# Reading a minibinder's interface with a fungal cyclin

The target is a cyclin, or possibly one domain of it, from a fungus of uncertain classification (Fungi incertae sedis).

Target sequence: MSNSSEIYIVPEQFYELDQSHLVRLVADMLTRLIEHNDRIPWKPDSITRFHSRSPPGISVHDYLQRIVKYTPVERAVLIVILIYIDRVCAKHPNFIISSLTLHRYLITAVTVGSKALCDSYCTNSHYAKVGGVSTMELNLLELEFTFYMEWDLIVSGEVIQTYYTNLVREHPSYQFSSSDTPTVSDHSIDDSSDYQINNNTATTFIN

Starting sequence of the 76-residue minibinder: MSEAEKIFEELMKRAAEDGNLEEVKRYLKENLNKKQLKEVLKEIKKKGEDFVKEYGADFNLTVLETIKFFEKLISQ

Predicted complex (target, then binder):
Amino acid sequence: MSNSSEIYIVPEQFYELDQSHLVRLVADMLTRLIEHNDRIPWKPDSITRFHSRSPPGISVHDYLQRIVKYTPVERAVLIVILIYIDRVCAKHPNFIISSLTLHRYLITAVTVGSKALCDSYCTNSHYAKVGGVSTMELNLLELEFTFYMEWDLIVSGEVIQTYYTNLVREHPSYQFSSSDTPTVSDHSIDDSSDYQINNNTATTFIN
Amino acid sequence: MSEAEKIFEELMKRAAEDGNLEEVKRYLKENLNKKQLKEVLKEIKKKGEDFVKEYGADFNLTVLETIKFFEKLISQ
Repeated sequence: MSNSSEIYIVPEQFYELDQSHLVRLVADMLTRLIEHNDRIPWKPDSITRFHSRSPPGISVHDYLQRIVKYTPVERAVLIVILIYIDRVCAKHPNFIISSLTLHRYLITAVTVGSKALCDSYCTNSHYAKVGGVSTMELNLLELEFTFYMEWDLIVSGEVIQTYYTNLVREHPSYQFSSSDTPTVSDHSIDDSSDYQINNNTATTFIN
Repeated sequence: MSEAEKIFEELMKRAAEDGNLEEVKRYLKENLNKKQLKEVLKEIKKKGEDFVKEYGADFNLTVLETIKFFEKLISQ
């Protein structure tokens, strides 16, 4: 899995993608996000329950792989991690996803997203164990996050698919099989009407 | 307060006391149209934090499951 400059051809539908590739797409985006956001000056009123005292030793990629290995997290929820970042940052501009907040955010978003979008999910004690936090702490993180989101937690498959498509298009190692030809048949009509990414926020995942 | 909002508040009170989310779901399915469901859903999201503060942290899952149910009914 080294940087071999290999280009992977991936399916157009997110639910058909091998989970290991999806983890890489999401983890690489999150890594770019925290590298950007770690430059934002610290402010006292930006401290949340999601802050750790120091950046965890485990990488974003390895942490997300641990979650995928030890929970039955669905492909949709992995992408929803990014969607929830955009939503929470839009509602709370002082909420910063950084190297100090990302790990606690990740396990919280997986917990909340699994409960919001899936028919089955783990107990909080199981998620907490996987995430390396106490059950009591995860319960508090879950509650605070749900309040920050104002219960705006349901995401359509169409929005999830749009985020997946953008992840692939922005990643240098991945392509769709449908070629790079700039054809006239490209319809950006209708399907992306709610899909707008604001570049003026400090915490958006979009490059 | 609309009739749908009054019905919802009574049902959430019963759910908090009994823990019986299935009765709430059945009543909503049988008694509210899509317009009423959308109005109630908007109110749930607006008041969700207040409900959890009043009925305790465990009610957070009750609120979420109710929202999931409403979204499913509205999308049919």

The site spans helices and loops of the target. It combines nonpolar residues, including A116, L143, F147, W151 and I154, with polar ones such as K115, E142 and T146. The binder faces it with helices 3 and 4.

Every structure and verdict here comes from computation, and none from a binding measurement. Each variant mutates the parent sequence, meaning the best binder so far.

## 1. N60R

N60, on binder helix 4, rests against target L143. What does arginine do here?

Prediction: The variant is far less likely to bind, by the model, and has no reliable pose. A long, charged side chain may be a poor partner for the target's leucine.

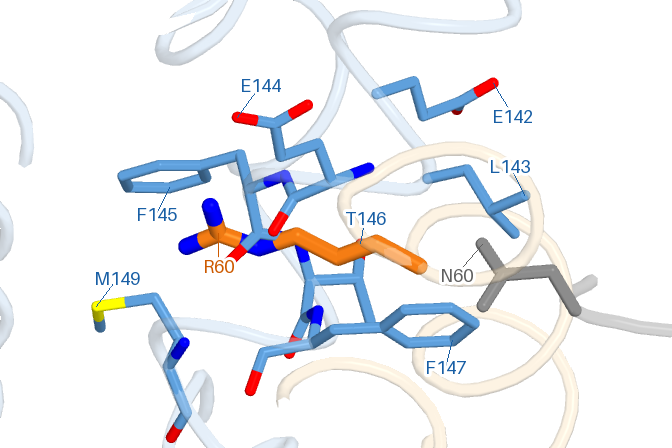
N60R overlaid on the parent's pose near target L143 and F147, with the old side chain gray, the new one orange and target residues blue. Throughout, dashed lines are the polar contacts of just the one model drawn; some don't hold up in repeat predictions, and the text doesn't count them.

## 2. E49F

E49, on binder helix 3, lies against target F147 and W151. How does phenylalanine compare?

Prediction: It is inferior by the score. Adding a ring beside two aromatic residues sounds plausible, but no dependable pose emerges, and the known contacts do not explain the loss.

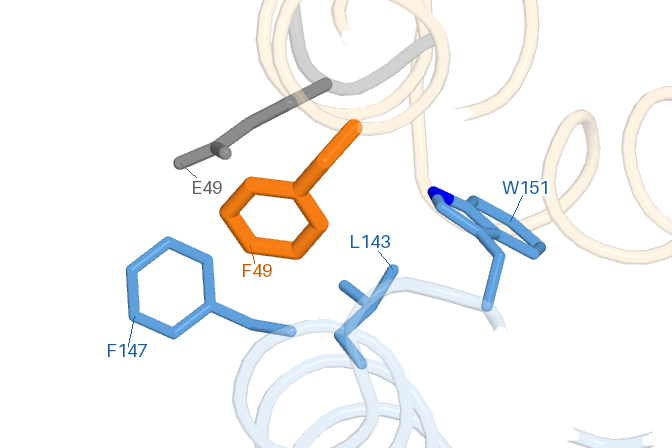
E49F with target L143, F147 and W151.

## 3. V52W

Binder V52, also on helix 3, touches target F147 and W151. What follows from making it tryptophan?

Prediction: The mutation is expected to hurt, and the binder's placement becomes uncertain. The space that holds valine may be too tight for a double ring.

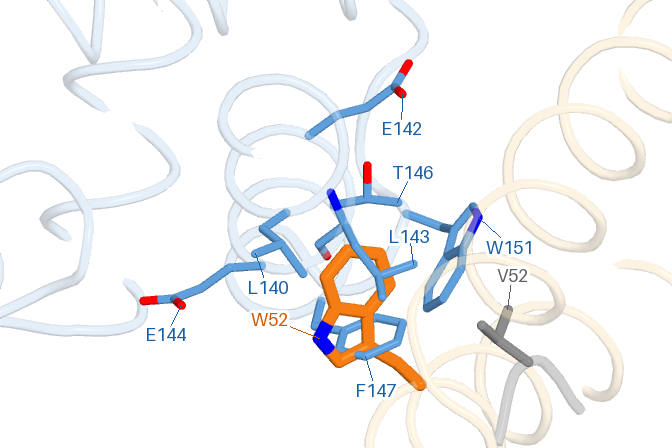
V52W overlaid on the parent's pose near target L143, F147 and W151.

## 4. L61W

L61, on binder helix 4, only grazes target K115 and Y121. How does tryptophan fare?

Prediction: This variant is predicted to bind worse. No new contacts can be trusted; perhaps this edge of the site offers no pocket for the extra bulk.

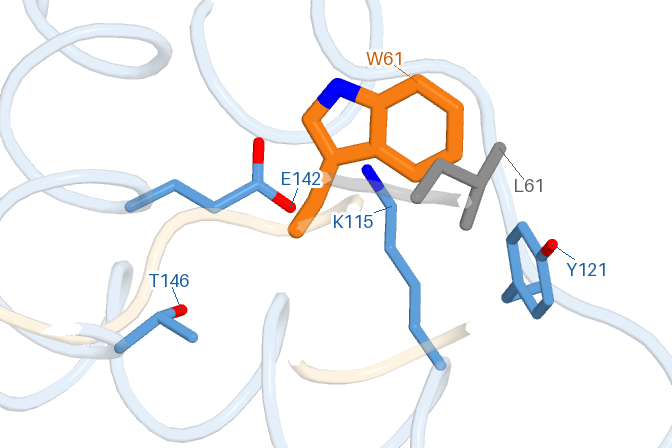
L61W overlaid on the parent's pose near target K115 and Y121.

## 5. G48D

G48, on binder helix 3, makes only faint contact with target W151. What if it becomes aspartate?

Prediction: The mutation is predicted to be very harmful, leaving no clear pose. It may force a charge against the target's ring, away from water.

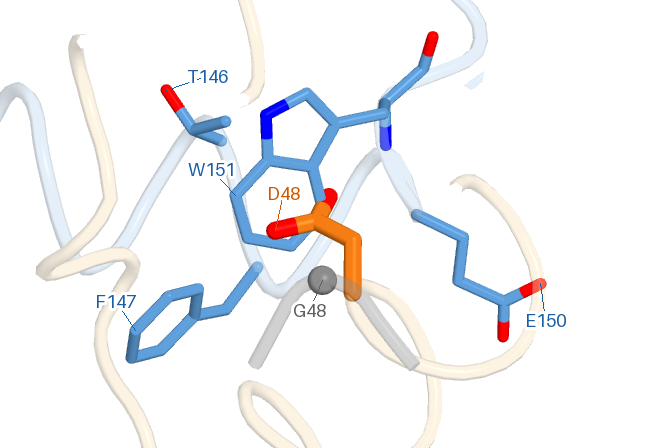
G48D overlaid on the parent's pose near target E150 and W151.

## 6. V52I/L64Q

Binder V52 meets target F147 and W151, while L64, on binder helix 4, meets target K115 and A116. What do isoleucine and glutamine do together?

Prediction: The pair is far inferior by the score, with no trustworthy placement. Isoleucine could crowd the rings, or polar glutamine could spoil a nonpolar contact, but neither mutation is tested alone.

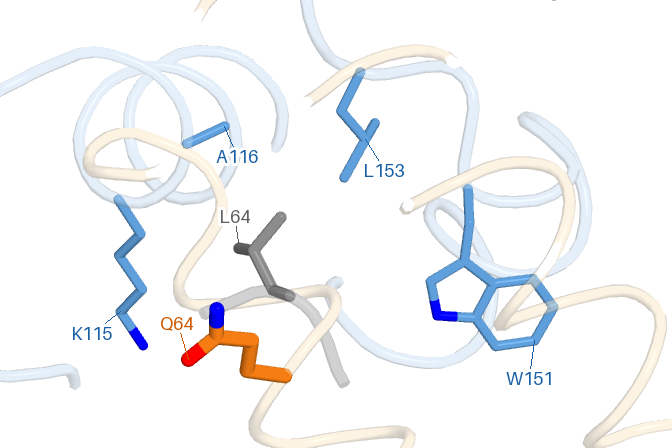
L64Q with target K115, A116, W151 and L153.

## 7. G48F

Binder G48 scarcely reaches target W151. What is the effect of an aromatic side chain there?

Prediction: The binder is predicted to bind much worse, and its pose is unresolved. Since aspartate and phenylalanine both fare badly, the simplest inference is that this position has little room.

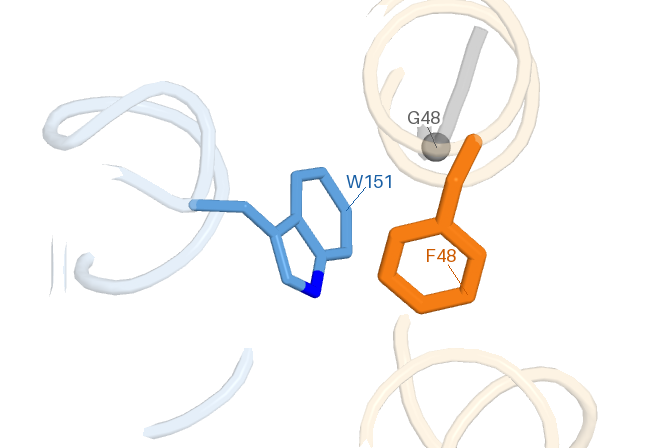
G48F overlaid on the parent's pose beside target W151.

## 8. I67L

I67, on binder helix 4, sits against target W151. How does its isomer leucine compare?

Prediction: The swap is expected to hurt greatly, and it yields no reliable complex. Size and greasiness hardly change, so the fit probably depends on where the side chain branches.

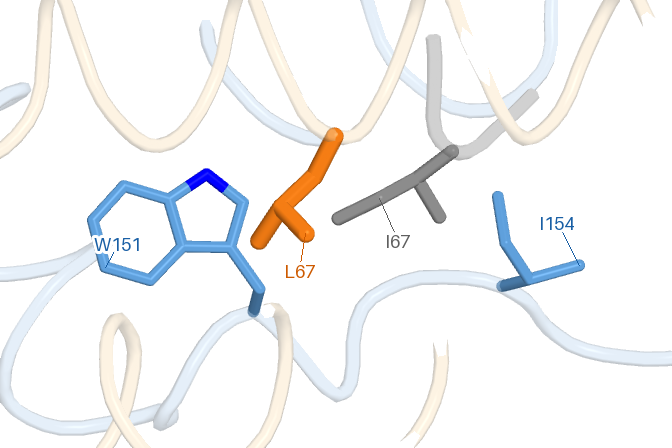
I67L overlaid on the parent's pose near target W151 and I154.

## 9. I67D

What happens when binder I67, in contact with target W151, becomes aspartate instead?

Prediction: Binding is less likely, by the model, and again no pose is dependable. Losing isoleucine's fit may be the cause, though the contacts do not explain why leucine costs more. The starting design remains the parent sequence.

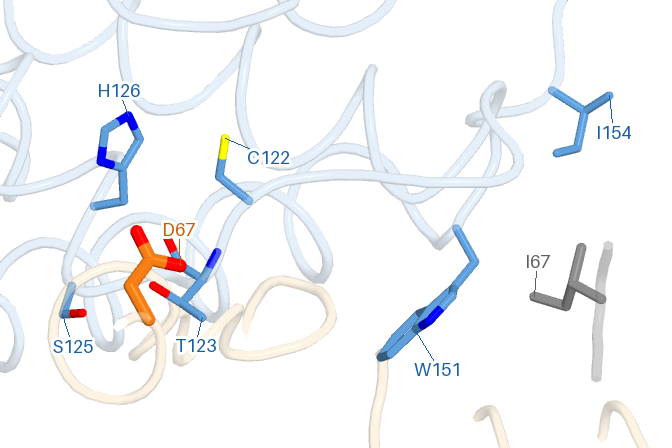
I67D overlaid on the parent's pose, with target H126, W151 and I154.

## 10. N60L

Binder N60 touches target L143. What does leucine, similar in size but nonpolar, do in its place?

Prediction: The variant is predicted to bind far better and becomes the parent sequence. L60 nestles against target E142, L143, T146 and W151. Elsewhere, binder K53 gains contact with target F147 and binder A57 with target L143, while binder E49 loses target W151. This patch probably rewards a side chain that is easy to bury, which would also account for arginine's poor showing.

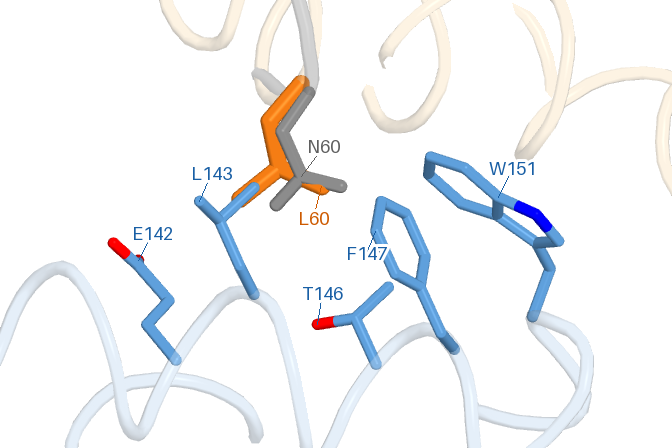
N60L with target E142, L143, T146, F147 and W151.

## 11. E49V/K68L

Binder E49 now touches only target F147. K68, on binder helix 4, hydrogen-bonds to the backbone of target K115 and C118 and leans on target A116. What if both become nonpolar?

Prediction: Together the mutations are predicted to be very harmful, with no credible pose, and neither is kept. Leucine cannot make lysine's side-chain hydrogen bonds, which is a plausible cause, but E49V may contribute too.

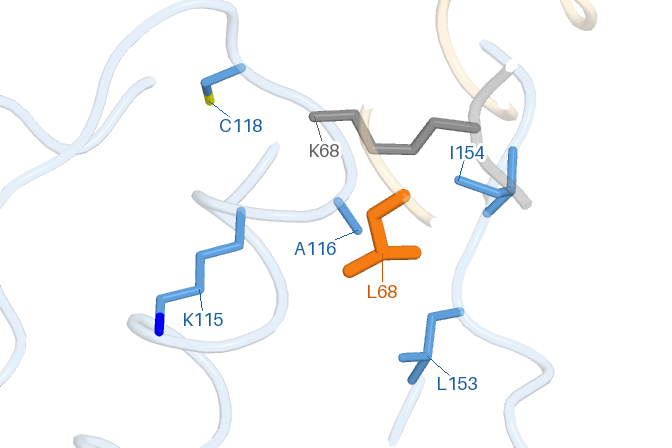
K68L with target K115, A116 and C118.

## 12. L60Y/E71H

Binder L60 contacts target E142, L143, T146 and W151, and E71, on binder helix 4, contacts target I154. How do tyrosine and histidine fare?

Prediction: The pair is superior by the score, and both mutations enter the parent sequence. Y60 keeps leucine's partners and adds a hydrogen bond to target T146, while H71 stays against target I154. The pose shifts, and binder A57 leaves target L143. Tyrosine may help by combining burial with a polar bond, but the gain cannot be assigned to either mutation alone.

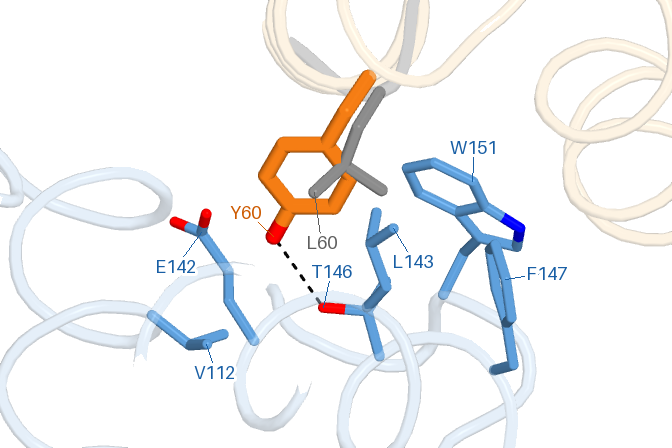
L60Y with target E142, L143, T146 and W151.

## 13. F70I

F70, on binder helix 4, has no consistent contact with the target. What does isoleucine change?

Prediction: The mutation is predicted to be harmless but no real help, so it is not carried forward. I70 also makes no lasting target contact, which may be why it matters little.

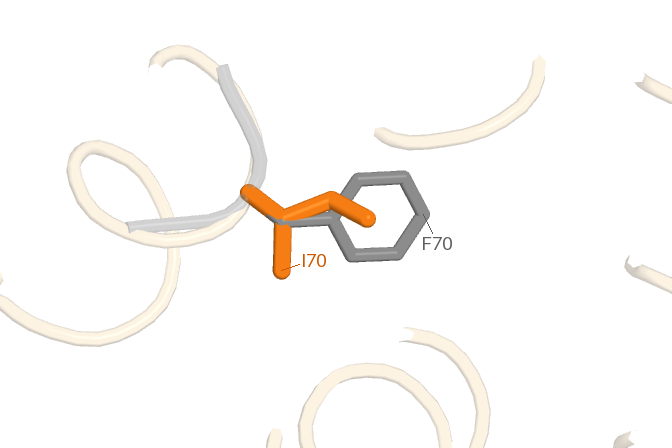
F70I, with no target residue near enough to draw.

## 14. F8A

F8, on binder helix 1, makes no lasting contact with the target. What comes of trimming it to alanine?

Prediction: F8A is predicted to be helpful and joins the parent sequence. A8 likewise stays off the interface. Binder K53 loses its contact with target F147, and binder E65 its hydrogen bond to target Y121. These changes do not explain the gain, though the binder's helices might settle differently.

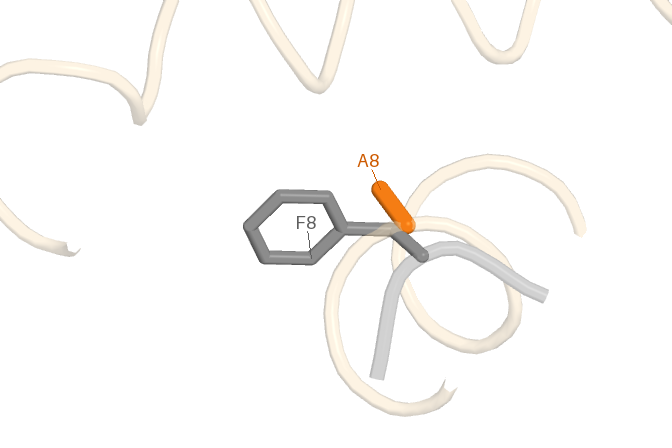
F8A, with no target residue close enough to show.

## 15. K45R

In the current parent sequence, K45 on binder helix 3 lies against target W151. How does arginine compare?

Prediction: The two are about equal by the score, and lysine stays. R45 touches target W151 and D152 and hydrogen-bonds to the backbone of target E150, but it also approaches the positive charge of target K91. Repulsion may cancel the added contacts.

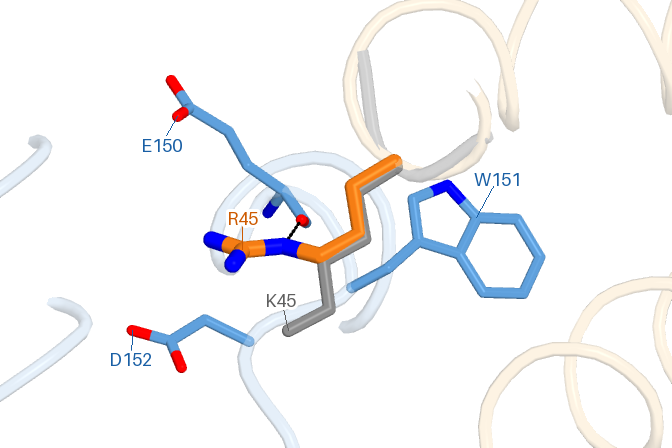
K45R with target E150, W151 and D152.

## What this target wants

The best design in the series carries F8A/N60Y/E71H. It is predicted to bind far better than the start, with a confidently modelled interface.

Final sequence: MSEAEKIAEELMKRAAEDGNLEEVKRYLKENLNKKQLKEVLKEIKKKGEDFVKEYGADFYLTVLETIKFFHKLISQ

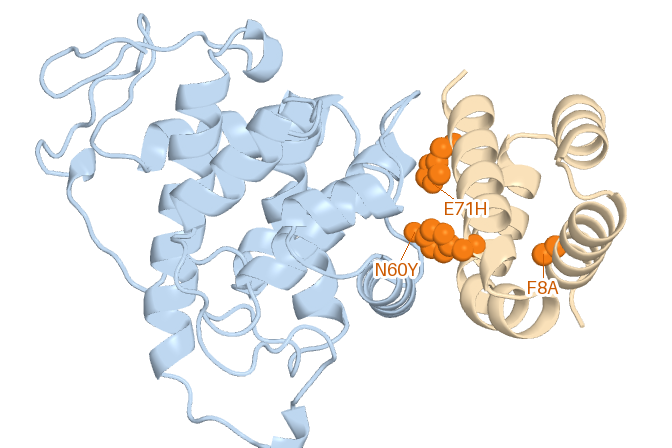
The final complex, with the target pale blue, the binder pale orange and side chains that differ from the start as orange spheres.

The predictions favor an uncharged side chain with ample nonpolar surface at binder position 60, against target E142, L143, T146 and W151. Leucine brings a large gain, and tyrosine, tested only alongside H71, adds a hydrogen bond. Binder K45, V52, V63 and I67 also gather around target W151, while binder E49 and V52 cover target F147. Among the residues tried, the model prefers glycine at 48, glutamate at 49, valine at 52 and isoleucine at 67.

Along helix 4, the favored design keeps nonpolar L64 against target K115 and A116, K68 bonded to the target's backbone, and H71 against target I154, although these positions change only in paired mutations. The predictions argue against arginine at binder position 60, added bulk at 48, 52 or 61, and a different shape or charge at 67.